# Side-chain replacements in a nanobody designed against a CinA C-terminal domain-containing protein

The target was a CinA C-terminal domain-containing protein from a Flavobacteriales bacterium.

Target sequence: MLILSNILNICLNNKKTISVAESCTSGNIASCLSLLPNSSLIFKGGIIAYQNSIKTNHLDIPLELIQQYTEVCPQVARLMAENILIKFNSDFSISTTGYAGPSGGNDLDPVGTIYIAVANKLRSYVQRFVFEGNRQNIIEQATQMALDLLYQEIKKDK

Starting nanobody (binder), numbered sequentially: EVQLVESGGGLVQPGGSLRLSCAASGFTLRYYTMAWFRQAPGKEREGVSGIRPYNDYIYYADSVKGRFTISSDNAKNTVYLQMNSLRPEDTAVYYCARDDPVNVDFGNEEMYEYWGKGTLVTVSS

Predicted complex (target, then binder):
Amino acid sequence: MLILSNILNICLNNKKTISVAESCTSGNIASCLSLLPNSSLIFKGGIIAYQNSIKTNHLDIPLELIQQYTEVCPQVARLMAENILIKFNSDFSISTTGYAGPSGGNDLDPVGTIYIAVANKLRSYVQRFVFEGNRQNIIEQATQMALDLLYQEIKKDK
Amino acid sequence: EVQLVESGGGLVQPGGSLRLSCAASGFTLRYYTMAWFRQAPGKEREGVSGIRPYNDYIYYADSVKGRFTISSDNAKNTVYLQMNSLRPEDTAVYYCARDDPVNVDFGNEEMYEYWGKGTLVTVSS
Repeated sequence: MLILSNILNICLNNKKTISVAESCTSGNIASCLSLLPNSSLIFKGGIIAYQNSIKTNHLDIPLELIQQYTEVCPQVARLMAENILIKFNSDFSISTTGYAGPSGGNDLDPVGTIYIAVANKLRSYVQRFVFEGNRQNIIEQATQMALDLLYQEIKKDK
Repeated sequence: EVQLVESGGGLVQPGGSLRLSCAASGFTLRYYTMAWFRQAPGKEREGVSGIRPYNDYIYYADSVKGRFTISSDNAKNTVYLQMNSLRPEDTAVYYCARDDPVNVDFGNEEMYEYWGKGTLVTVSS
């Protein structure tokens, strides 16, 4: 709640907007960003890209990239954030893709692996996390971490 | 094997225009972050503009916004910087650079592994 208020207030004061592209977090980041009154002044919306066809058709993620690395990789997460930023003409964006479990994952990226990307018009960063717990715990941790990373990037902005 | 060759620099009067080219070889341009940096005499190298050709994710420094346009031509494997309304403070050696990493920070020269040798732009009467 405090972090959401802080994000809202900084974006209102600086006239900045946010968009999201979510896979494994299933719209939970969008739900948080739209929670407080006046959120429509700063939150533009987003895409829940829960299937690869949504990533390719609506977020312009190259199919060959997904075939090469899977959809759970830093390259896809980064393009999800960059492409939603561009499509929605927002000042900041955040994206998530990962394996919330209980099934999925691979030798390189076990269950609990979530790639989270934040972008603005100057830079785009991806970070890899391996969260523990059941499916719900992993989704909740990823949602909170995404908000933390977004807030840190908004604070850096001149 | 990776090479970046800048061209198009020269002497121009204030208010004039120049078009810089960065011919790339040894890699396919569209998947990389490409940038122009410049260094004026006695100053630190600074970011001017950047592009990711795949999605046209583009950056301009505030000092050049509205006057400079970055673009790419995949068929020629070349990045361009169209410089209009040139001012004496635009005088510098202009460098082309390429970044491989997943993360992008257009103006941070430490992100770029490959650099051209530069082309001199002089804006003077």

All structures and outcomes described here were computed, and none reflects a measured affinity.

## 1. Asn55→His

Asn55→His in the binder's CDR2 was computed to be strongly unfavorable. Asn55 had hydrogen-bonded to target helix residues Glu82 and Asn83, whereas the variant could not be placed reliably. The larger imidazole may not reproduce the amide's bonding geometry.

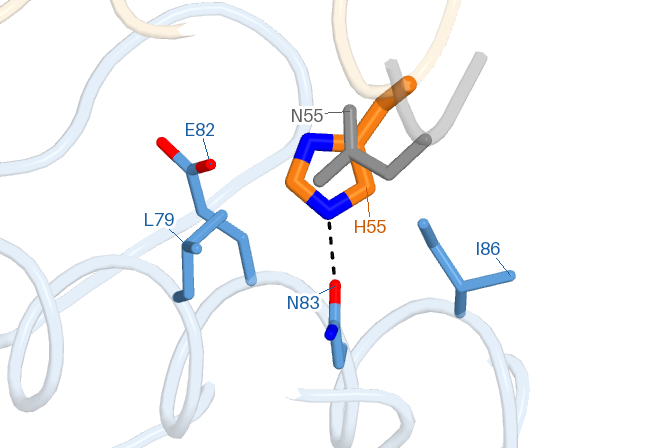
Asn55→His near target Glu82 and Asn83, with the old side chain gray, the new one orange and target residues blue. Throughout, dashed lines are the polar contacts of just the one model drawn; the text follows the consensus of the predictions, so the two can differ.

## 2. Tyr31→His, Arg52→Tyr, Phe106→Trp

With Tyr31→His (CDR1), Arg52→Tyr (CDR2) and Phe106→Trp (CDR3), the modelled interface deteriorated sharply, leaving no dependable binding mode. Tyr31 had grazed target Glu64, Arg52 had formed a salt bridge with target Glu82, and Phe106 had rested against target Leu122. Their individual effects could not be separated.

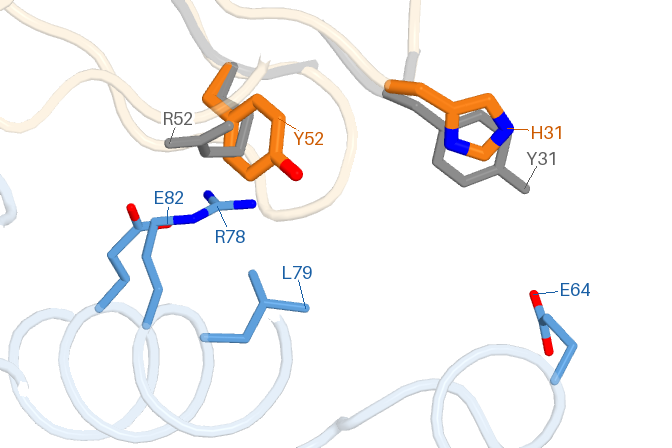
Arg52→Tyr and Tyr31→His, overlaid on the earlier pose, with target Glu64, Arg78 and Glu82.

## 3. Tyr57→Ser

Tyr57→Ser in CDR2 was computed to be highly unfavorable. Tyr57 had lain against target Glu82, Ile86 and Ser124 and hydrogen-bonded to the backbone of target Asn120 and Arg123. Serine was probably too short to span this helix and loop, and the design's placement was uncertain.

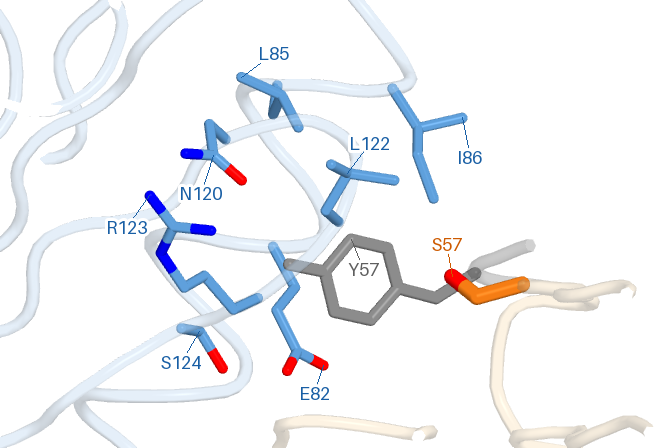
Tyr57→Ser with target Glu82, Ile86, Asn120 and Arg123.

## 4. Pro101→Gly

Pro101→Gly in CDR3 improved the modelled interface, and this design became the running best. Pro101 had made no persistent contact, but the Gly101 backbone hydrogen-bonded to target Arg78, and binder Asp105 gained contact with target Tyr125. Removing proline's ring plausibly let the loop adjust.

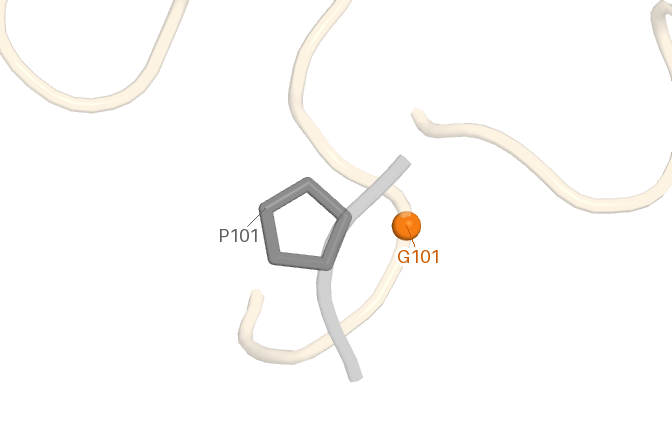
Pro101→Gly, with no target residue near enough to be drawn.

## 5. Tyr57→Arg

The modelled interface deteriorated markedly with Tyr57→Arg. Arginine retained contact with target Glu82 and Ile86 and the bond to the Asn120 backbone. It lost the Arg123 bond but added a salt bridge to Glu82 and hydrogen bonds to Ser124 and the Lys121 backbone. These apparently suitable contacts did not explain the outcome.

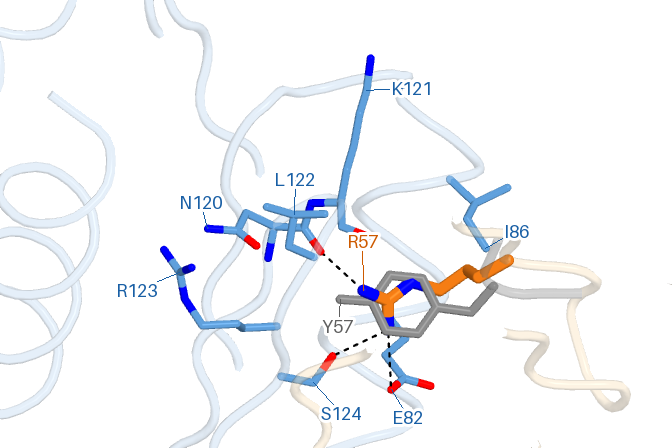
Tyr57→Arg with target Glu82, Ile86, Asn120 and Lys121.

## 6. Tyr57→Glu

Tyr57→Glu was also computed to be strongly unfavorable, and no reliable complex emerged. It removed the ring that had rested on target Glu82 and Ile86 and introduced a carboxylate that Glu82 would probably repel.

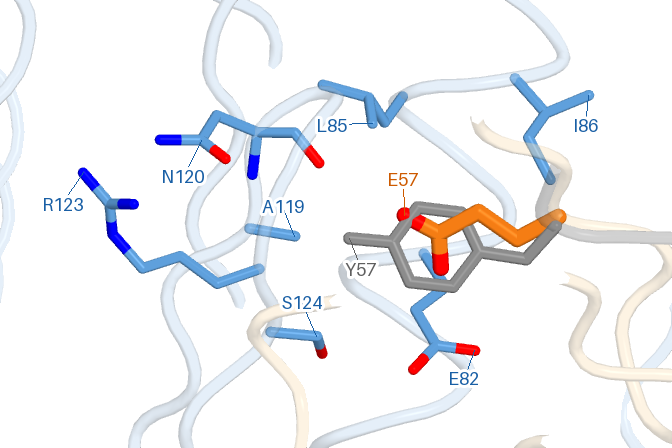
Tyr57→Glu, overlaid on the earlier pose, with target Glu82, Ile86 and Asn120.

## 7. Phe106→Arg

Phe106→Arg caused a large deterioration of the modelled interface, leaving the binder's position unresolved. Phe106 had met target Leu122 through both packing and a backbone hydrogen bond. A charged side chain likely suited this leucine poorly, particularly beside target Lys121.

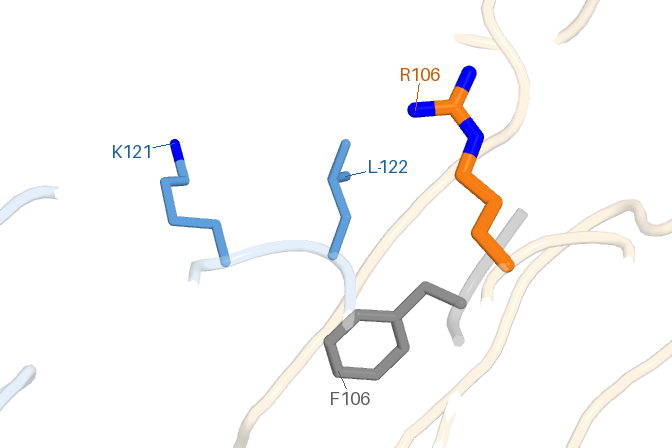
Phe106→Arg with target Lys121 and Leu122.

## 8. Arg52→Lys, Tyr59→Arg, Gly101→Arg

Together, Arg52→Lys, Tyr59→Arg (CDR2) and Gly101→Arg were computed to be very unfavorable and gave no credible placement. Lysine preserved the charge that had paired with target Glu82, though with less reach. The new arginines put positive charge where Tyr59 had covered target Leu122 and Gly101 had bonded to target Arg78. Any of these replacements could have contributed.

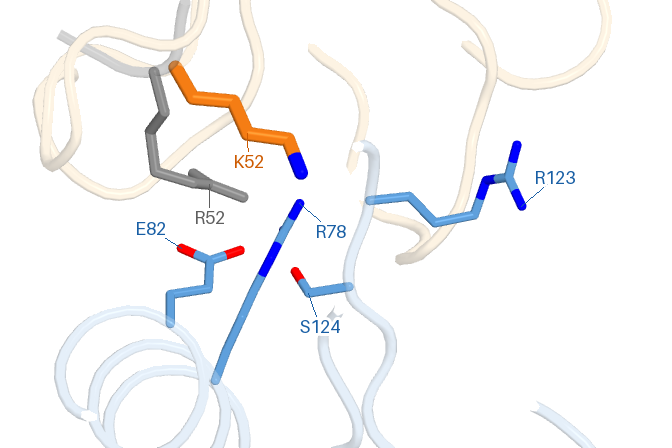
Arg52→Lys with target Arg78 and Glu82.

## 9. Tyr54→Asp, Tyr57→Arg, Val104→Gly

The combination of Tyr54→Asp (CDR2), Tyr57→Arg and Val104→Gly (CDR3) was computed to be favorable, and all were carried into the running best. Asp54 only brushed target Pro62 and Leu79, against which the tyrosine had packed. Arg57 formed a salt bridge with target Glu82, and Gly104 kept the backbone bond to target Ser124 without valine's packing.

Elsewhere, target Arg78 gained a hydrogen bond from binder Thr33 and a salt bridge with binder Asp99. Binder Asn55 reached target Ile86, while binder Asp105 lost target Tyr125. Since Tyr57→Arg alone had been unfavorable, the smaller residues at 54 and 104 may have let the binder settle differently, although neither was tested separately.

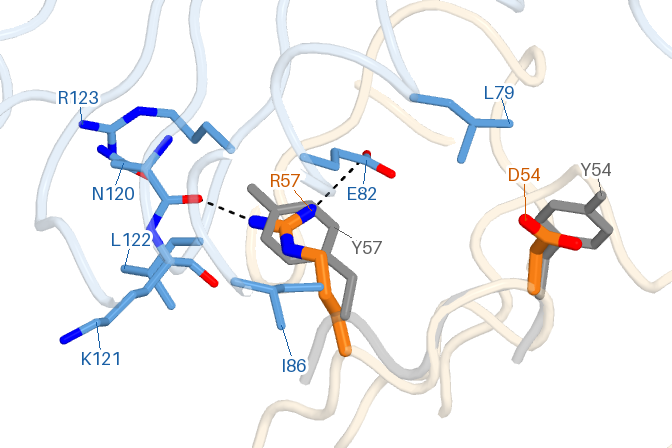
Tyr57→Arg and Tyr54→Asp with target Leu79, Glu82, Ile86 and Asn120.

## 10. Arg52→Tyr

With Arg52→Tyr alone, the modelled interface deteriorated severely and no trustworthy pose remained. Arg52 had lain against target Arg78, despite their like charges, while pairing with target Glu82. That salt bridge, which tyrosine cannot form, apparently outweighed the repulsion.

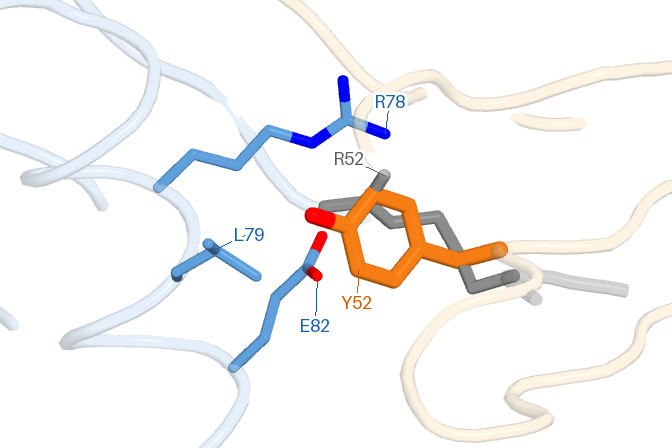
Arg52→Tyr with target Arg78, Leu79 and Glu82.

## 11. Leu29→Ile

Leu29→Ile in CDR1 was computed to be favorable and was retained in the running best. Neither residue contacted the target consistently, but nearby binder Tyr31 gained packing against target Glu64. The effect was presumably indirect, with the β-branched side chain adjusting the loop's shape.

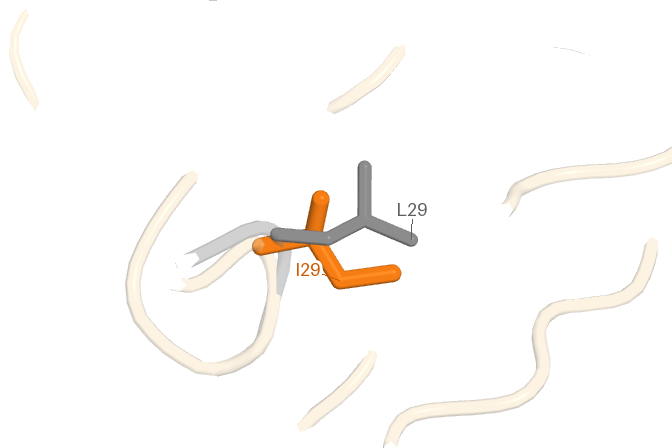
Leu29→Ile, with no target residue within drawing range.

## 12. Tyr31→Arg, Arg52→Asn, Phe106→Trp

Tyr31→Arg, Arg52→Asn and Phe106→Trp were jointly computed to be highly unfavorable, with no well-defined complex. Tyr31 had by now nestled against target Pro62, Glu64 and Leu65 and hydrogen-bonded to Glu64. The design gave up that ring, removed the charge facing target Glu82 and enlarged the side chain at target Leu122, so no single cause could be assigned.

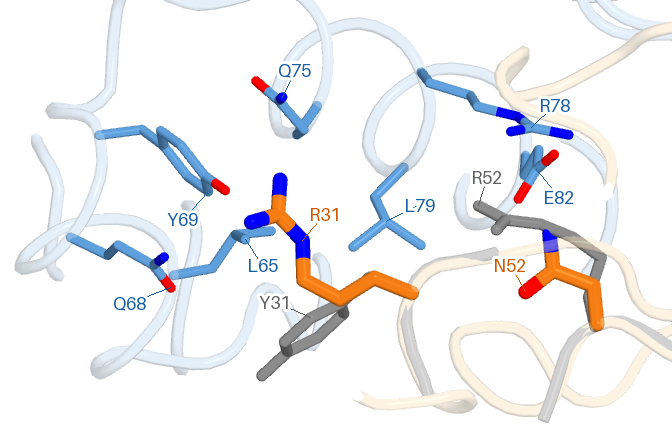
Tyr31→Arg and Arg52→Asn, overlaid on the earlier pose, with target Leu65, Arg78 and Glu82.

## 13. Asp54→Lys, Tyr59→Glu, Gly101→Leu

The modelled interface deteriorated greatly with Asp54→Lys, Tyr59→Glu and Gly101→Leu, and the pose became uncertain. Asp54 had made only marginal contact with target Asp60, Pro62 and Leu79. Charge beside target Leu122, where Tyr59 had packed, or bulk where Gly101 had bonded to target Arg78 may have mattered more.

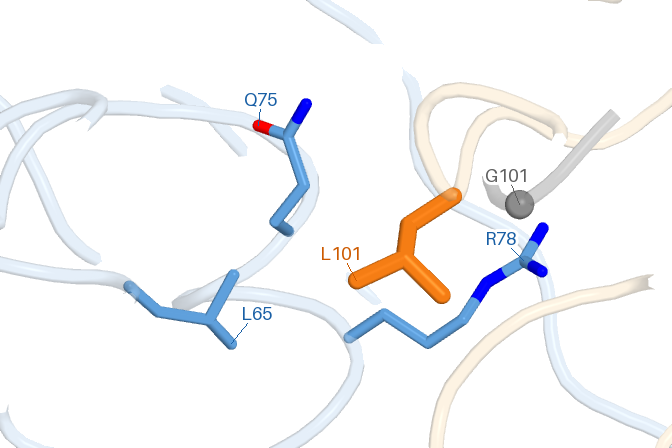
Gly101→Leu with target Leu65, Gln75 and Arg78.

## 14. Tyr31→Arg, Arg52→Glu, Val102→Ile

Combining Tyr31→Arg, Arg52→Glu and Val102→Ile (CDR3) was computed to be strongly unfavorable and yielded no reliable placement. Charge reversal opposite target Glu82 was a plausible cause. However, the design also lost the Tyr31 ring and enlarged a valine that had fitted against target Pro74 and Val126.

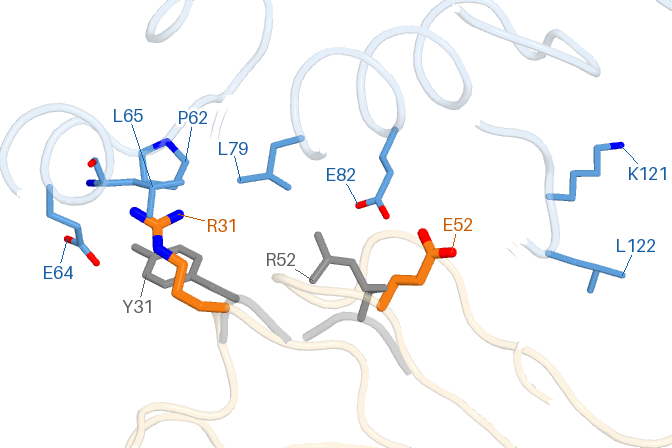
Tyr31→Arg and Arg52→Glu, overlaid on the earlier pose, with target Pro62, Glu64 and Glu82.

## 15. Tyr31→Thr, Tyr59→Phe, Asp105→Leu

With Tyr31→Thr, Tyr59→Phe and Asp105→Leu (CDR3), the modelled interface deteriorated steeply and the binding mode was unresolved. Threonine probably could not cover target Pro62, Glu64 and Leu65 as tyrosine had. Phe59 retained a ring suited to target Leu122, while Leu105 removed an acid that had rested against target Arg123. None of these effects was isolated.

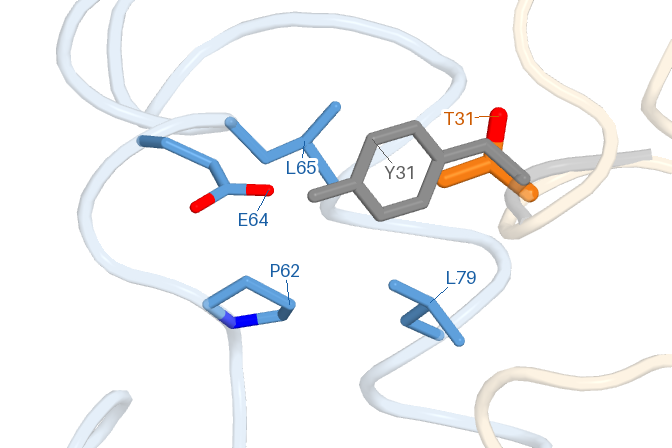
Tyr31→Thr, overlaid on the earlier pose, with target Pro62, Glu64 and Leu65.

## 16. Gly104→Tyr

Gly104→Tyr was computed to be very unfavorable. The backbone bond to target Ser124 persisted, and binder Asp105 gained a hydrogen bond to target Tyr125. However, Tyr104 now lay against target Leu122 and binder Phe106 no longer did, suggesting that the new ring displaced a more useful one.

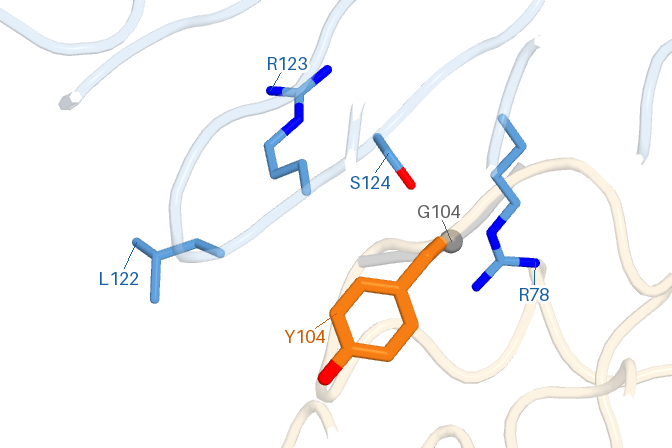
Gly104→Tyr with target Leu122, Arg123 and Ser124.

## 17. Arg57→Tyr

Restoring the original residue through Arg57→Tyr made the modelled interface deteriorate substantially. Tyrosine still touched target Glu82 and bonded to the backbone of target Asn120 and Arg123, but the salt bridge and the packing against target Ile86 were lost. The preference seen in design 5 had reversed, implying that it depended on other binder residues.

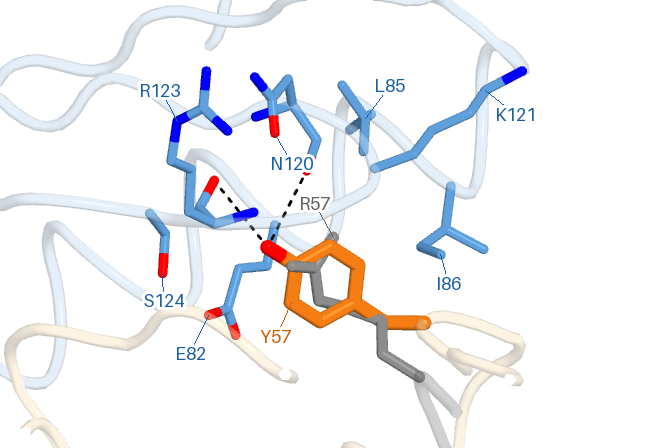
Arg57→Tyr with target Glu82, Ile86, Asn120 and Arg123.

## 18. Arg57→Thr

Arg57→Thr was computed to be highly unfavorable, and the design could not be positioned with confidence. Threonine lacked the charge to pair with target Glu82 and, like serine, probably the length to reach both Ile86 and Asn120.

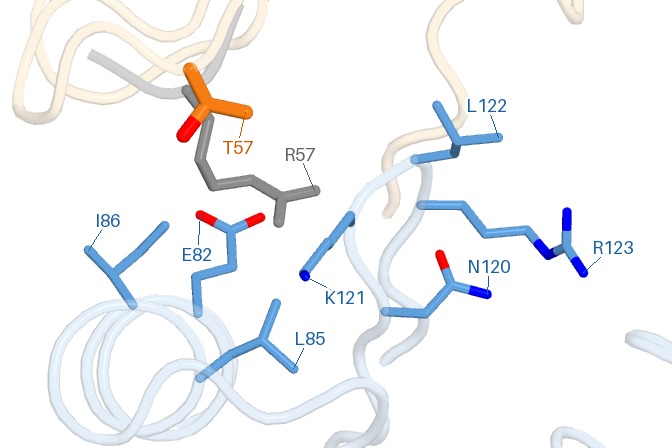
Arg57→Thr with target Glu82, Ile86 and Asn120.

## Final design and preferences of the target

Design 11 was the best overall, carrying Leu29→Ile, Tyr54→Asp, Tyr57→Arg, Pro101→Gly and Val104→Gly. Its interface was predicted with confidence and was computed to be much more favorable than the starting one.

Final sequence: EVQLVESGGGLVQPGGSLRLSCAASGFTIRYYTMAWFRQAPGKEREGVSGIRPDNDRIYYADSVKGRFTISSDNAKNTVYLQMNSLRPEDTAVYYCARDDGVNGDFGNEEMYEYWGKGTLVTVSS

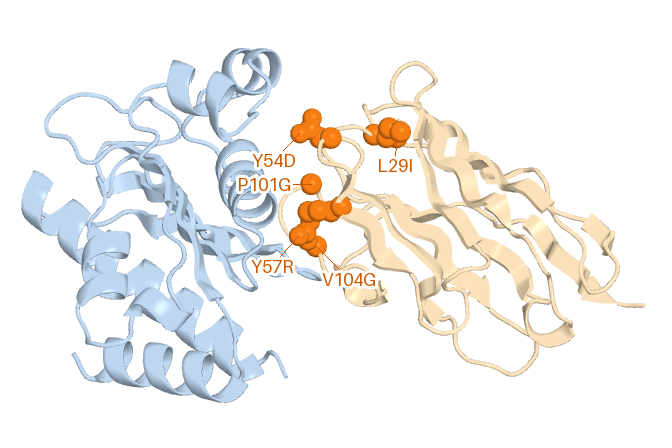
The final complex, with the target pale blue, the binder pale orange and side chains differing from the start as orange spheres.

The predictions favored surrounding target Glu82 with binder Arg52, the Asn55 amide and a long side chain at 57 that also reached target Ile86 and Asn120. Arginine was preferred there once Asp54 and Gly104 were present, and tyrosine beforehand. Target Arg78 was met by binder Thr33, Asp99 and the Gly101 backbone.

Along target residues 122–126, the models favored backbone hydrogen bonding by CDR3, with little bulk at binder position 104 and an aromatic Phe106 against target Leu122. Binder Tyr59 also covered Leu122, Val102 met target Pro74 and Val126, and Arg30 and Tyr31 engaged target Pro62 and Glu64, although these positions were never varied alone.

The predictions disfavored removing the charge at binder position 52, histidine at 55, short or acidic residues at 57, proline at 101, a large ring at 104 and arginine at 106.